A protein surface that mixes histidines and charged side chains with small nonpolar patches poses a problem of chemical accounting: every polar group a binder covers gives up its water, and something must pay for that loss. Such a surface, spread over helices and loops, was the site here. It belonged to a Microvirga protein containing an antitoxin Xre/MbcA/ParS-like toxin-binding domain, and the binder was a 119-residue nanobody.

Target, possibly one domain of the full protein: MQQTFRDDIASELTFPRHRPSRSFTHPHQVLGHALLSRGEKRALLAEWASDTCSVEGRPGWRQIPGSGAVVVIDDILDALRALDTSHS

Starting nanobody: QVKLQESGGGLVQPGGSLRLSCASSVPVSSFNYMGWYRQAPGKQRELVAGIIINGNTWYADSVKGRFTISRDDAKNTVFLQMNSLTTEDTAVYYCNAERIRGDRSYNYWGQGTQVTVSS

The predicted pose of the binder on its target:
């Protein structure tokens, strides 16, 4: 059975779960995180897309809390759309 | 049941190239996200390349410009082309895919394929 979760990467990345997303520098790392639920992934990405993560003078950009990495908002929105696509 | 099977690993000299394949028992277009991960001895498994269902890709800084992820829907396969390999790329490489059905997210892993870069 290859349906799995809680693998070594996910465990090591999420052990300090309360460490304010310092391990994340890009939305793809959230999407690929095996220990976060879909709802948790969506909540995190929605926070990053919000104005609370905006970069002064650069409206199309967001700064990820903890790591400080700066990404274009479209990468965040694409990740959110991927989470909202249900395969039938 | 969904199965992922990696292939294409092996021993290669620094500066060489390898192409990894991740064959899927179901259409790869049914995955919301697919990624290649690697784990070197004594290190954490890390995501090195990913592809979203819409085709958008991402690469870790350590491999950007050298690795290319691609998806071939007709072959139900995701590839990782690895060029300009260095000893730092030595690791077991894993394919992972996520599929969302209703409210639930399912993750699938392959067994891994060893890549060894050594002179």
């Amino acid at each position: 059975m290859q349906q799995t979760f809680r693998d070594d990467i996910a465990s090591e990345l999420t052990f300090p779960r309360h460490r304010p997303s310092r391990s994340f520098t890009h939305p793809h790392q959230v999407l690929g995180h095996a220990l976060l639920s879909r709802g948790e992934k969506r909540a995190l990405l929605a926070e990053w897309a919000s104005d609370t993560c905006s970069v002064e003078g650069r409206p199309g950009w967001r700064q990820i809390p903890g790591s400080g990495a700066v990404v274009v908002i479209d990468d965040i929105l694409d990740a959110l759309r991927a989470l909202d696509t249900s395969h039938s | 049941q969904v199965k992922l099977q990696e292939s294409g690993g092996g021993l290669v000299q620094p500066g060489g190239s390898l192409r990894l394949s991740c064959a899927s028992s179901v259409p790869v277009s049914s995955f919301n996200y697919m990624g290649w991960y690697r784990q070197a001895p004594g290190k954490q498994r890390e995501l090195v390349a990913g592809i979203i269902i819409n085709g958008n890709t991402w690469y870790a800084d350590s491999v950007k410009g050298r690795f290319t992820i691609s998806r071939d829907d007709a072959k139900n396969t995701v590839f990782l082309q690895m060029n300009s390999l260095t000893t730092e790329d030595t690791a077991v490489y894993y394919c992972n895919a996520e599929r969302i059905r209703g409210d639930r997210s399912y993750n699938y892993w392959g067994q891994g394929t060893q890549v060894t870069v050594s002179s």

Residues are numbered sequentially along each chain, not by an antibody scheme. All structures and outcomes below were computed, and none was checked by experiment. Each round introduced mutations into the parent sequence, meaning the best design up to that point, and was judged against it.

Round 1 combined p.Ile52Ser/p.Trp58Leu/p.Asn107Gln. In the binder's CDR2, Ile52 had rested against target His28, Leu31 and Asp78, and Trp58 against target His26, His28 and Gln29; Asn107 in CDR3 had made a main-chain hydrogen bond with target Thr4. These mutations were predicted to weaken binding greatly. No reliable docked arrangement emerged. Shrinking two side chains around target His28 plausibly removed needed surface, although no single mutation could be blamed.

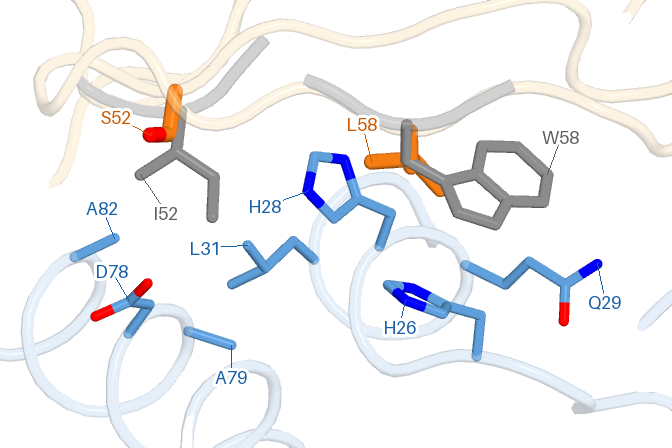
The p.Trp58Leu/p.Ile52Ser side chains, overlaid on the earlier pose near target His26, His28, Gln29, Leu31 and Asp78, with old side chains gray, new ones orange and target residues blue. Throughout, dashed lines are the polar contacts of just the one model drawn; some don't hold up in repeat predictions, and the text doesn't count them.

Round 2 tested p.Tyr33Phe in CDR1, where the tyrosine had hydrogen-bonded to target His28 and lain across His28, Leu31 and Gly32. The variant was predicted to bind about as well, and the parent sequence stayed. Phenylalanine kept the packing without the hydrogen bond. As the binder shifted, its Tyr37 settled against target Gly32 and its Asp103 formed a salt bridge with target Arg38, while its Ile52 left Leu31. The hydroxyl appeared dispensable.

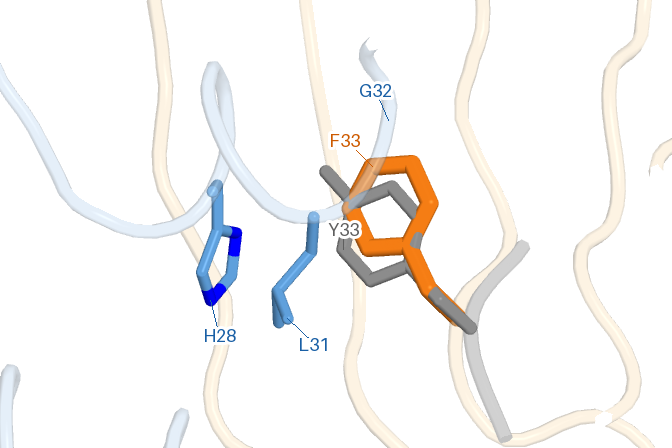
The p.Tyr33Phe mutation beside target His28, Leu31 and Gly32.

Round 3 brought p.Gly50Thr/p.Ile53Trp/p.Trp58Ser, all in CDR2. Gly50 had grazed target His28, Ile53 had leaned on target Ala82, and Trp58 had covered target His26, His28 and Gln29. With these applied, predicted binding was sharply reduced. The complex could not be modelled convincingly. Crowding at positions 50 and 53, loss of the ring at 58, or both might have been responsible.

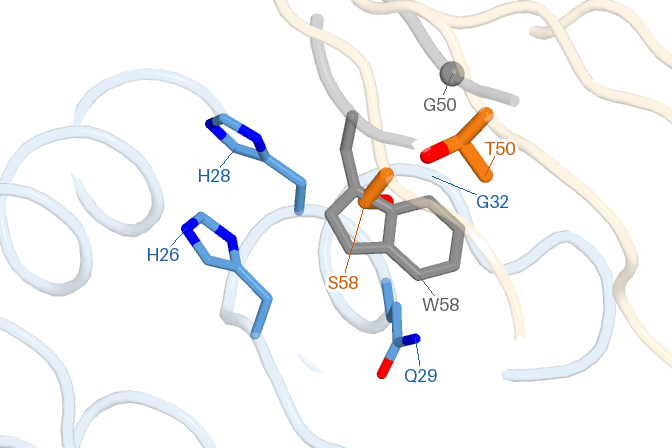
The p.Trp58Ser/p.Gly50Thr mutations with target His26, His28, Gln29 and Gly32.

Round 4 made p.Tyr33Gln, replacing the binder's ring over target His28, Leu31 and Gly32, along with its hydrogen bond to His28. Once it was introduced, the modelled interaction weakened severely, leaving no trustworthy pose. Glutamine can form hydrogen bonds but has no flat aromatic face. Since phenylalanine had been tolerated, the ring was probably what this patch required.

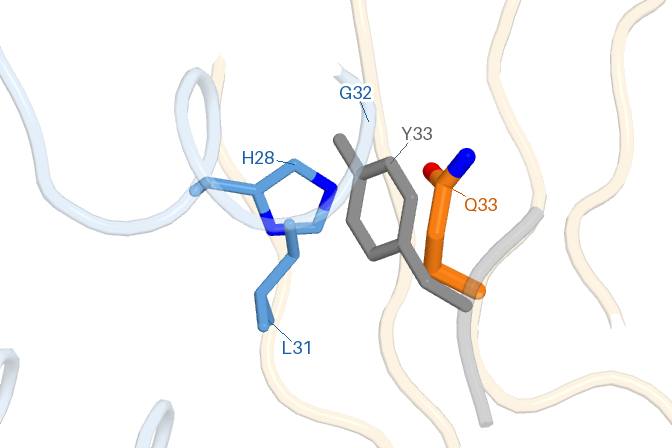
The p.Tyr33Gln mutation facing target His28, Leu31 and Gly32.

Round 5 joined p.Tyr33Asn/p.Ile52Met/p.Asp103Trp. The binder's Tyr33 and Ile52 had shared target His28 and Leu31, while Asp103 in CDR3 had only brushed target Arg38. Against the parent sequence, the variant was predicted to lose by a wide margin. Its position on the target was unresolved. A second amide at position 33 fitted the lesson of round 4, but the other mutations may also have contributed.

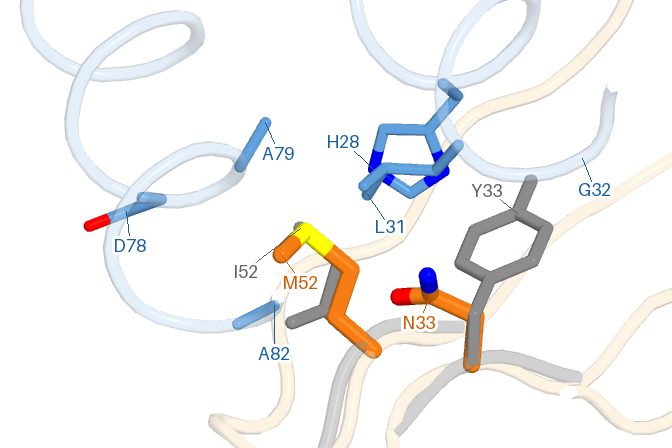
The p.Ile52Met/p.Tyr33Asn side chains overlaid on the earlier pose, near target His28, Leu31, Gly32 and Asp78.

Round 6 examined p.Glu98Leu in CDR3, where the glutamate had formed a salt bridge with target Lys41. The mutation was predicted to strengthen binding, and the variant became the parent sequence. Leu98 packed against target Leu31 and the binder shifted. Its Ser105 met target Arg38, and its Asn107 reached Ala34 and hydrogen-bonded to the Leu31 backbone. In exchange, binder Tyr33 and Tyr37 lost their earlier hydrogen bonds to His28 and Gly32, and Ile53 left Ala82. A salt bridge often barely repays the cost of stripping water from two charges, so leucine against leucine may have been the better bargain.

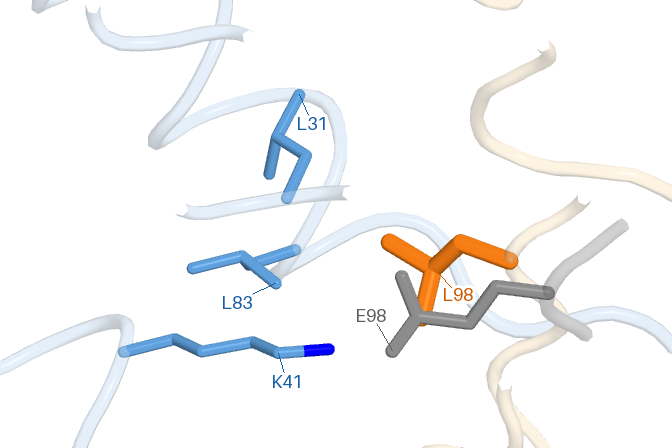
The p.Glu98Leu mutation among target Leu31, Lys41 and Leu83.

Round 7 tried p.Arg101Lys, at a CDR3 residue in marginal contact with target Ser86. The variant was expected to bind about as well and was not carried forward. Lysine skimmed target Ser86, His87 and Ser88, and binder Asn32 gained a hydrogen bond to His87. Exchanging one positive side chain for another at the rim apparently mattered little.

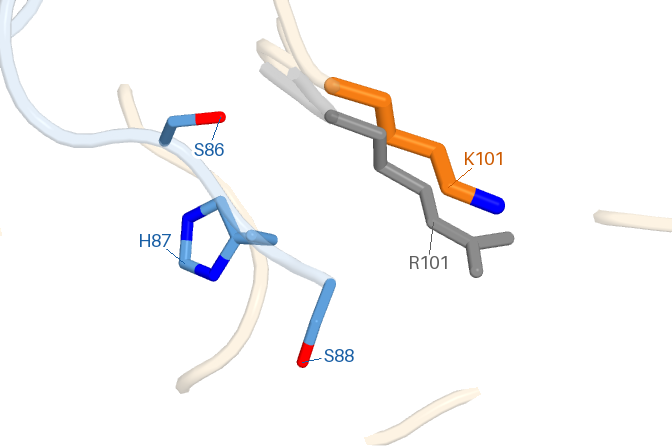
The p.Arg101Lys mutation near target Ser86, His87 and Ser88, with the old binder overlaid on the new pose.

Round 8 made p.Ser30Thr in CDR1, where the serine's backbone had hydrogen-bonded to target His87. With it applied, predicted binding was maintained, and the parent sequence was kept. Threonine made the same bond, as one might expect of a contact belonging to the main chain.

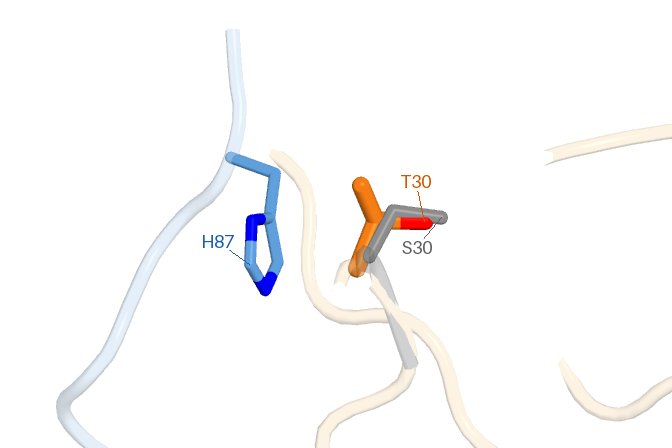
The p.Ser30Thr mutation beside target His87, with the old binder overlaid on the new pose.

Round 9 tested p.Gly102Ser in CDR3, where the glycine's backbone had bonded to target Arg38 and Ser86. Once it was introduced, the computed interaction persisted at much the same strength, so glycine stayed. Serine held only the Ser86 bond, while binder Ile53 returned to target Ala82. The small loss and gain may have cancelled.

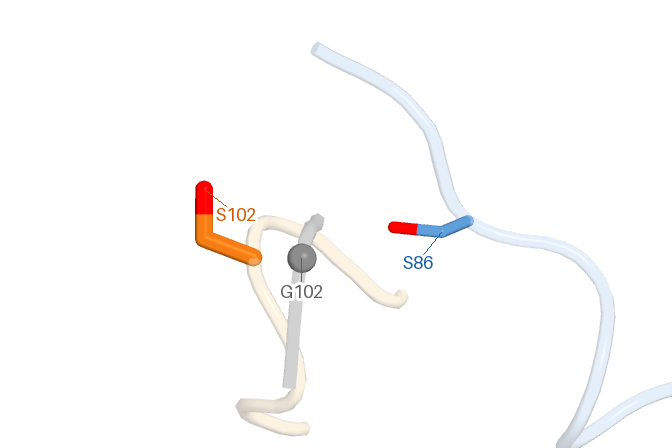
The p.Gly102Ser mutation beside target Ser86, with the old binder overlaid on the new pose.

Round 10 combined p.Ser30Glu/p.Asn54Lys/p.Leu98Arg. Binder Ser30 had bonded through its backbone to target His87, Asn54 in CDR2 had lightly touched target Asp78, and Leu98 had lain against target Leu31. Against the parent sequence, the variant was predicted to lose heavily. No dependable complex was obtained. Arginine at 98 would have put a positive charge beside Leu31 and near target Lys41, a plausible cause, though three charges arrived together.

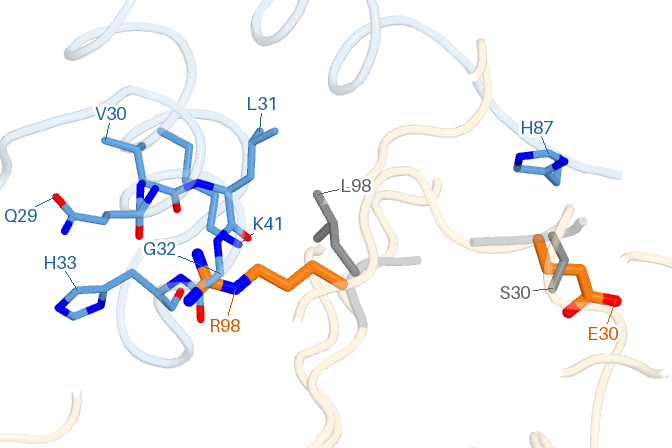
The p.Leu98Arg/p.Ser30Glu side chains overlaid on the earlier pose, with target Leu31, Lys41 and His87.

Round 11 applied p.Tyr33Phe to the parent sequence carrying Leu98. Here the tyrosine had packed against target His28, Leu31 and Gly32 and hydrogen-bonded to the His28 backbone. The mutation was predicted to strengthen binding and was carried forward. Phe33 kept all three packing partners. Binder Tyr37 now lay against Gly32 and bonded to its backbone, and Ile53 touched target Ala82, although Ile52 left Leu31. Removing the hydroxyl may have let the shifted binder seat more closely. A mutation that had been neutral in round 2 thus depended on its background.

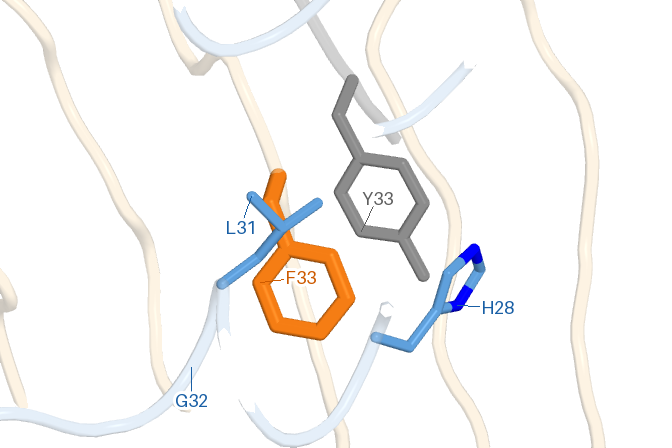
The p.Tyr33Phe mutation against target His28, Leu31 and Gly32.

Round 12 brought p.Ile52Leu/p.Ile53Glu/p.Asn96Leu. Binder Ile52 had contacted target His28 and Asp78, Ile53 had contacted Ala82, and Asn96 in CDR3 had grazed Gly32. The variant was predicted to bind better and became the parent sequence. Leu52 kept the same partners, Glu53 hydrogen-bonded to target His87, and Leu96 remained marginal. Binder Ile100 exchanged target Ser86 for Thr85, and the backbone bonds from binder Ser30 to His87 and Gly102 to Arg38 disappeared. A carboxylate suits a histidine donor, but the credit could not be divided among the three mutations.

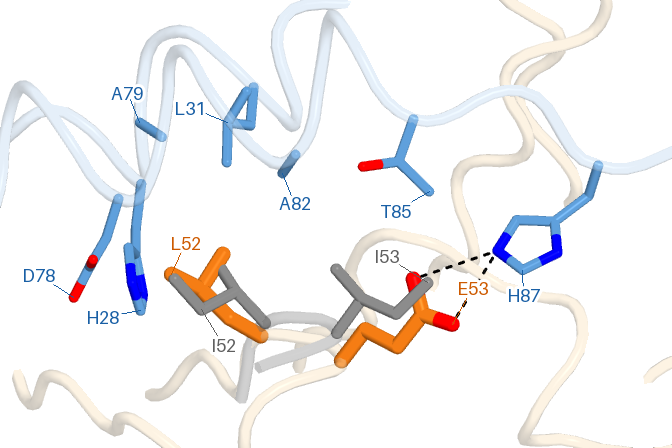
The p.Ile52Leu/p.Ile53Glu mutations with target His28, Asp78, Ala82 and His87.

Round 13 changed CDR3 with p.Leu98Ala/p.Ile100Asp/p.Arg104Tyr. Leu98 had packed against target Leu31. Ile100 had nestled among target Arg38, Leu83 and Thr85, with a main-chain bond to His87, and Arg104 had brushed Arg38. With these applied, predicted binding was greatly reduced. In a shifted pose, Ala98 scarcely reached Leu31, Tyr104 stayed peripheral, and Asp100 kept Arg38 and formed a salt bridge with target Lys41 but lost its other partners. Binder Gly102, Ser105 and Asn107 found new hydrogen bonds, while Tyr37 and Ser105 lost packing. The added polar contacts apparently could not replace the nonpolar ones, echoing round 6, although no mutation was isolated.

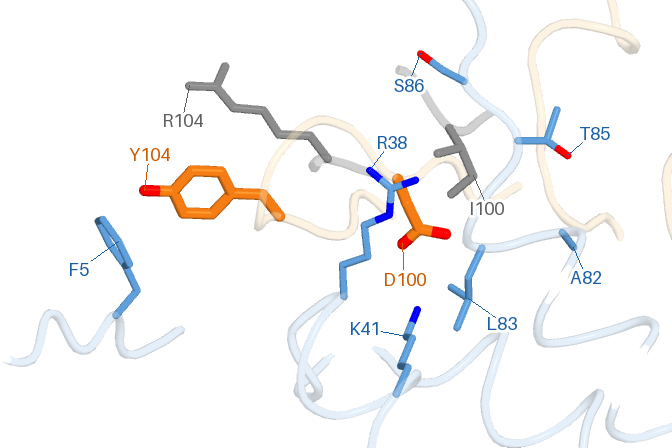
The p.Ile100Asp/p.Arg104Tyr mutations near target Arg38, Lys41, Leu83 and Thr85.

Round 14 tested p.Leu52Asn, where the binder's leucine had sat against target His28 and Asp78. Once it was introduced, the modelled interaction weakened drastically, and no credible pose remained. Asparagine is close to leucine in size and shape, so polarity was the likely problem: an amide covered here would have shed water, perhaps without finding a well-placed partner.

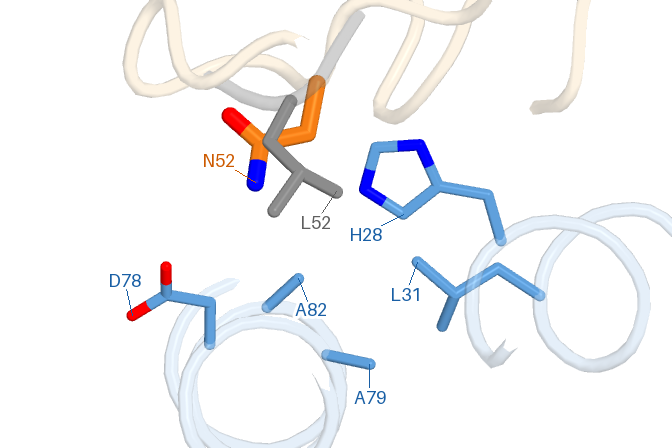
The p.Leu52Asn mutation near target His28, Leu31 and Asp78.

Round 15 made p.Trp58Gln, replacing the binder's indole over target His26, His28 and Gln29. Against the parent sequence, it was predicted to lose by a large margin. Glutamine hydrogen-bonded to His26 and touched target Asp75, but left His28 and Gln29, and binder Tyr37 lost its hold on target Gly32. One hydrogen bond seemed a poor substitute for a broad ring, consistent with the two earlier variants that lacked this tryptophan.

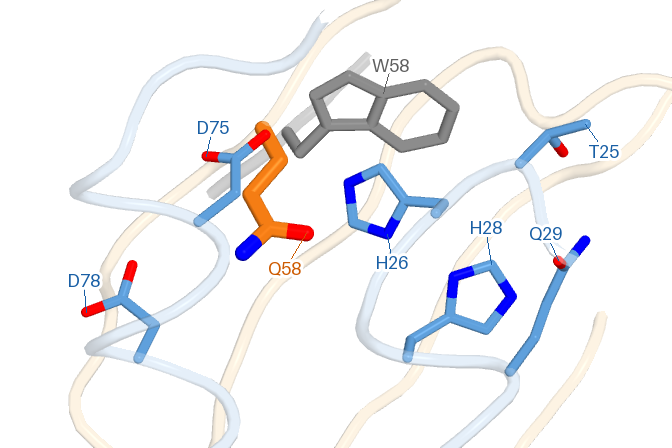
The p.Trp58Gln mutation with target His26, His28, Gln29 and Asp75.

Round 16 tried p.Asn56Thr in CDR2, where the asparagine had hydrogen-bonded to target Asp78. The mutation was predicted to leave binding essentially as it was, and the parent sequence stood. Threonine only grazed target His28 and Asp78, suggesting that the lost bond had contributed little.

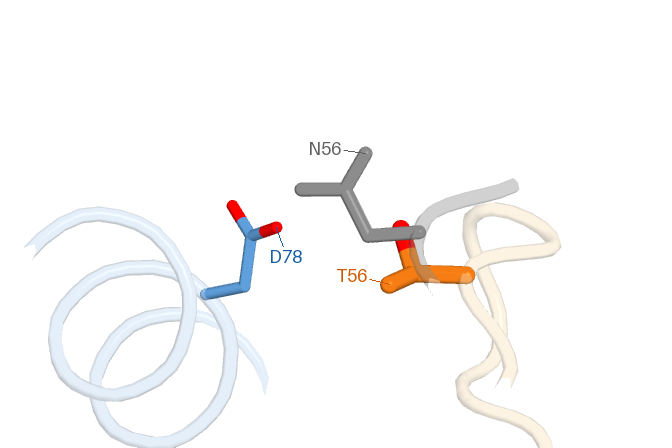
The p.Asn56Thr mutation beside target Asp78.

The best design was therefore the one from round 12, carrying p.Tyr33Phe/p.Ile52Leu/p.Ile53Glu/p.Asn96Leu/p.Glu98Leu. It was predicted to bind far better than the starting nanobody, with an interface modelled with confidence.

Final nanobody: QVKLQESGGGLVQPGGSLRLSCASSVPVSSFNFMGWYRQAPGKQRELVAGILENGNTWYADSVKGRFTISRDDAKNTVFLQMNSLTTEDTAVYYCLALRIRGDRSYNYWGQGTQVTVSS

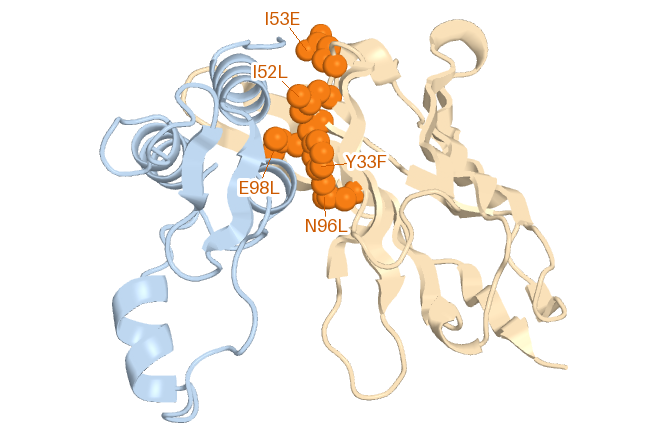
The whole final complex, with the target pale blue, the binder pale orange and side chains that differ from the start as orange spheres.

The predictions favored a binder that covered target His28, Leu31 and Gly32 with aromatic and aliphatic side chains. That meant a ring at binder position 33, preferably phenylalanine once Leu98 was present, leucine or isoleucine at 52, tryptophan at 58 across target His26, His28 and Gln29, and leucine at 98 against Leu31. Ile100 against target Arg38, Leu83 and Thr85 also seemed worth keeping, although it was never changed alone. Around this core, binder Tyr37 bonded to the target's Gly32 backbone, Asn32 to the Ala82 and Thr85 backbone, and Glu53 to His87, while positions 30, 56, 101 and 102 tolerated modest substitutions. The predictions argued against putting small or polar side chains in the core, and against giving up nonpolar packing for a salt bridge to target Lys41.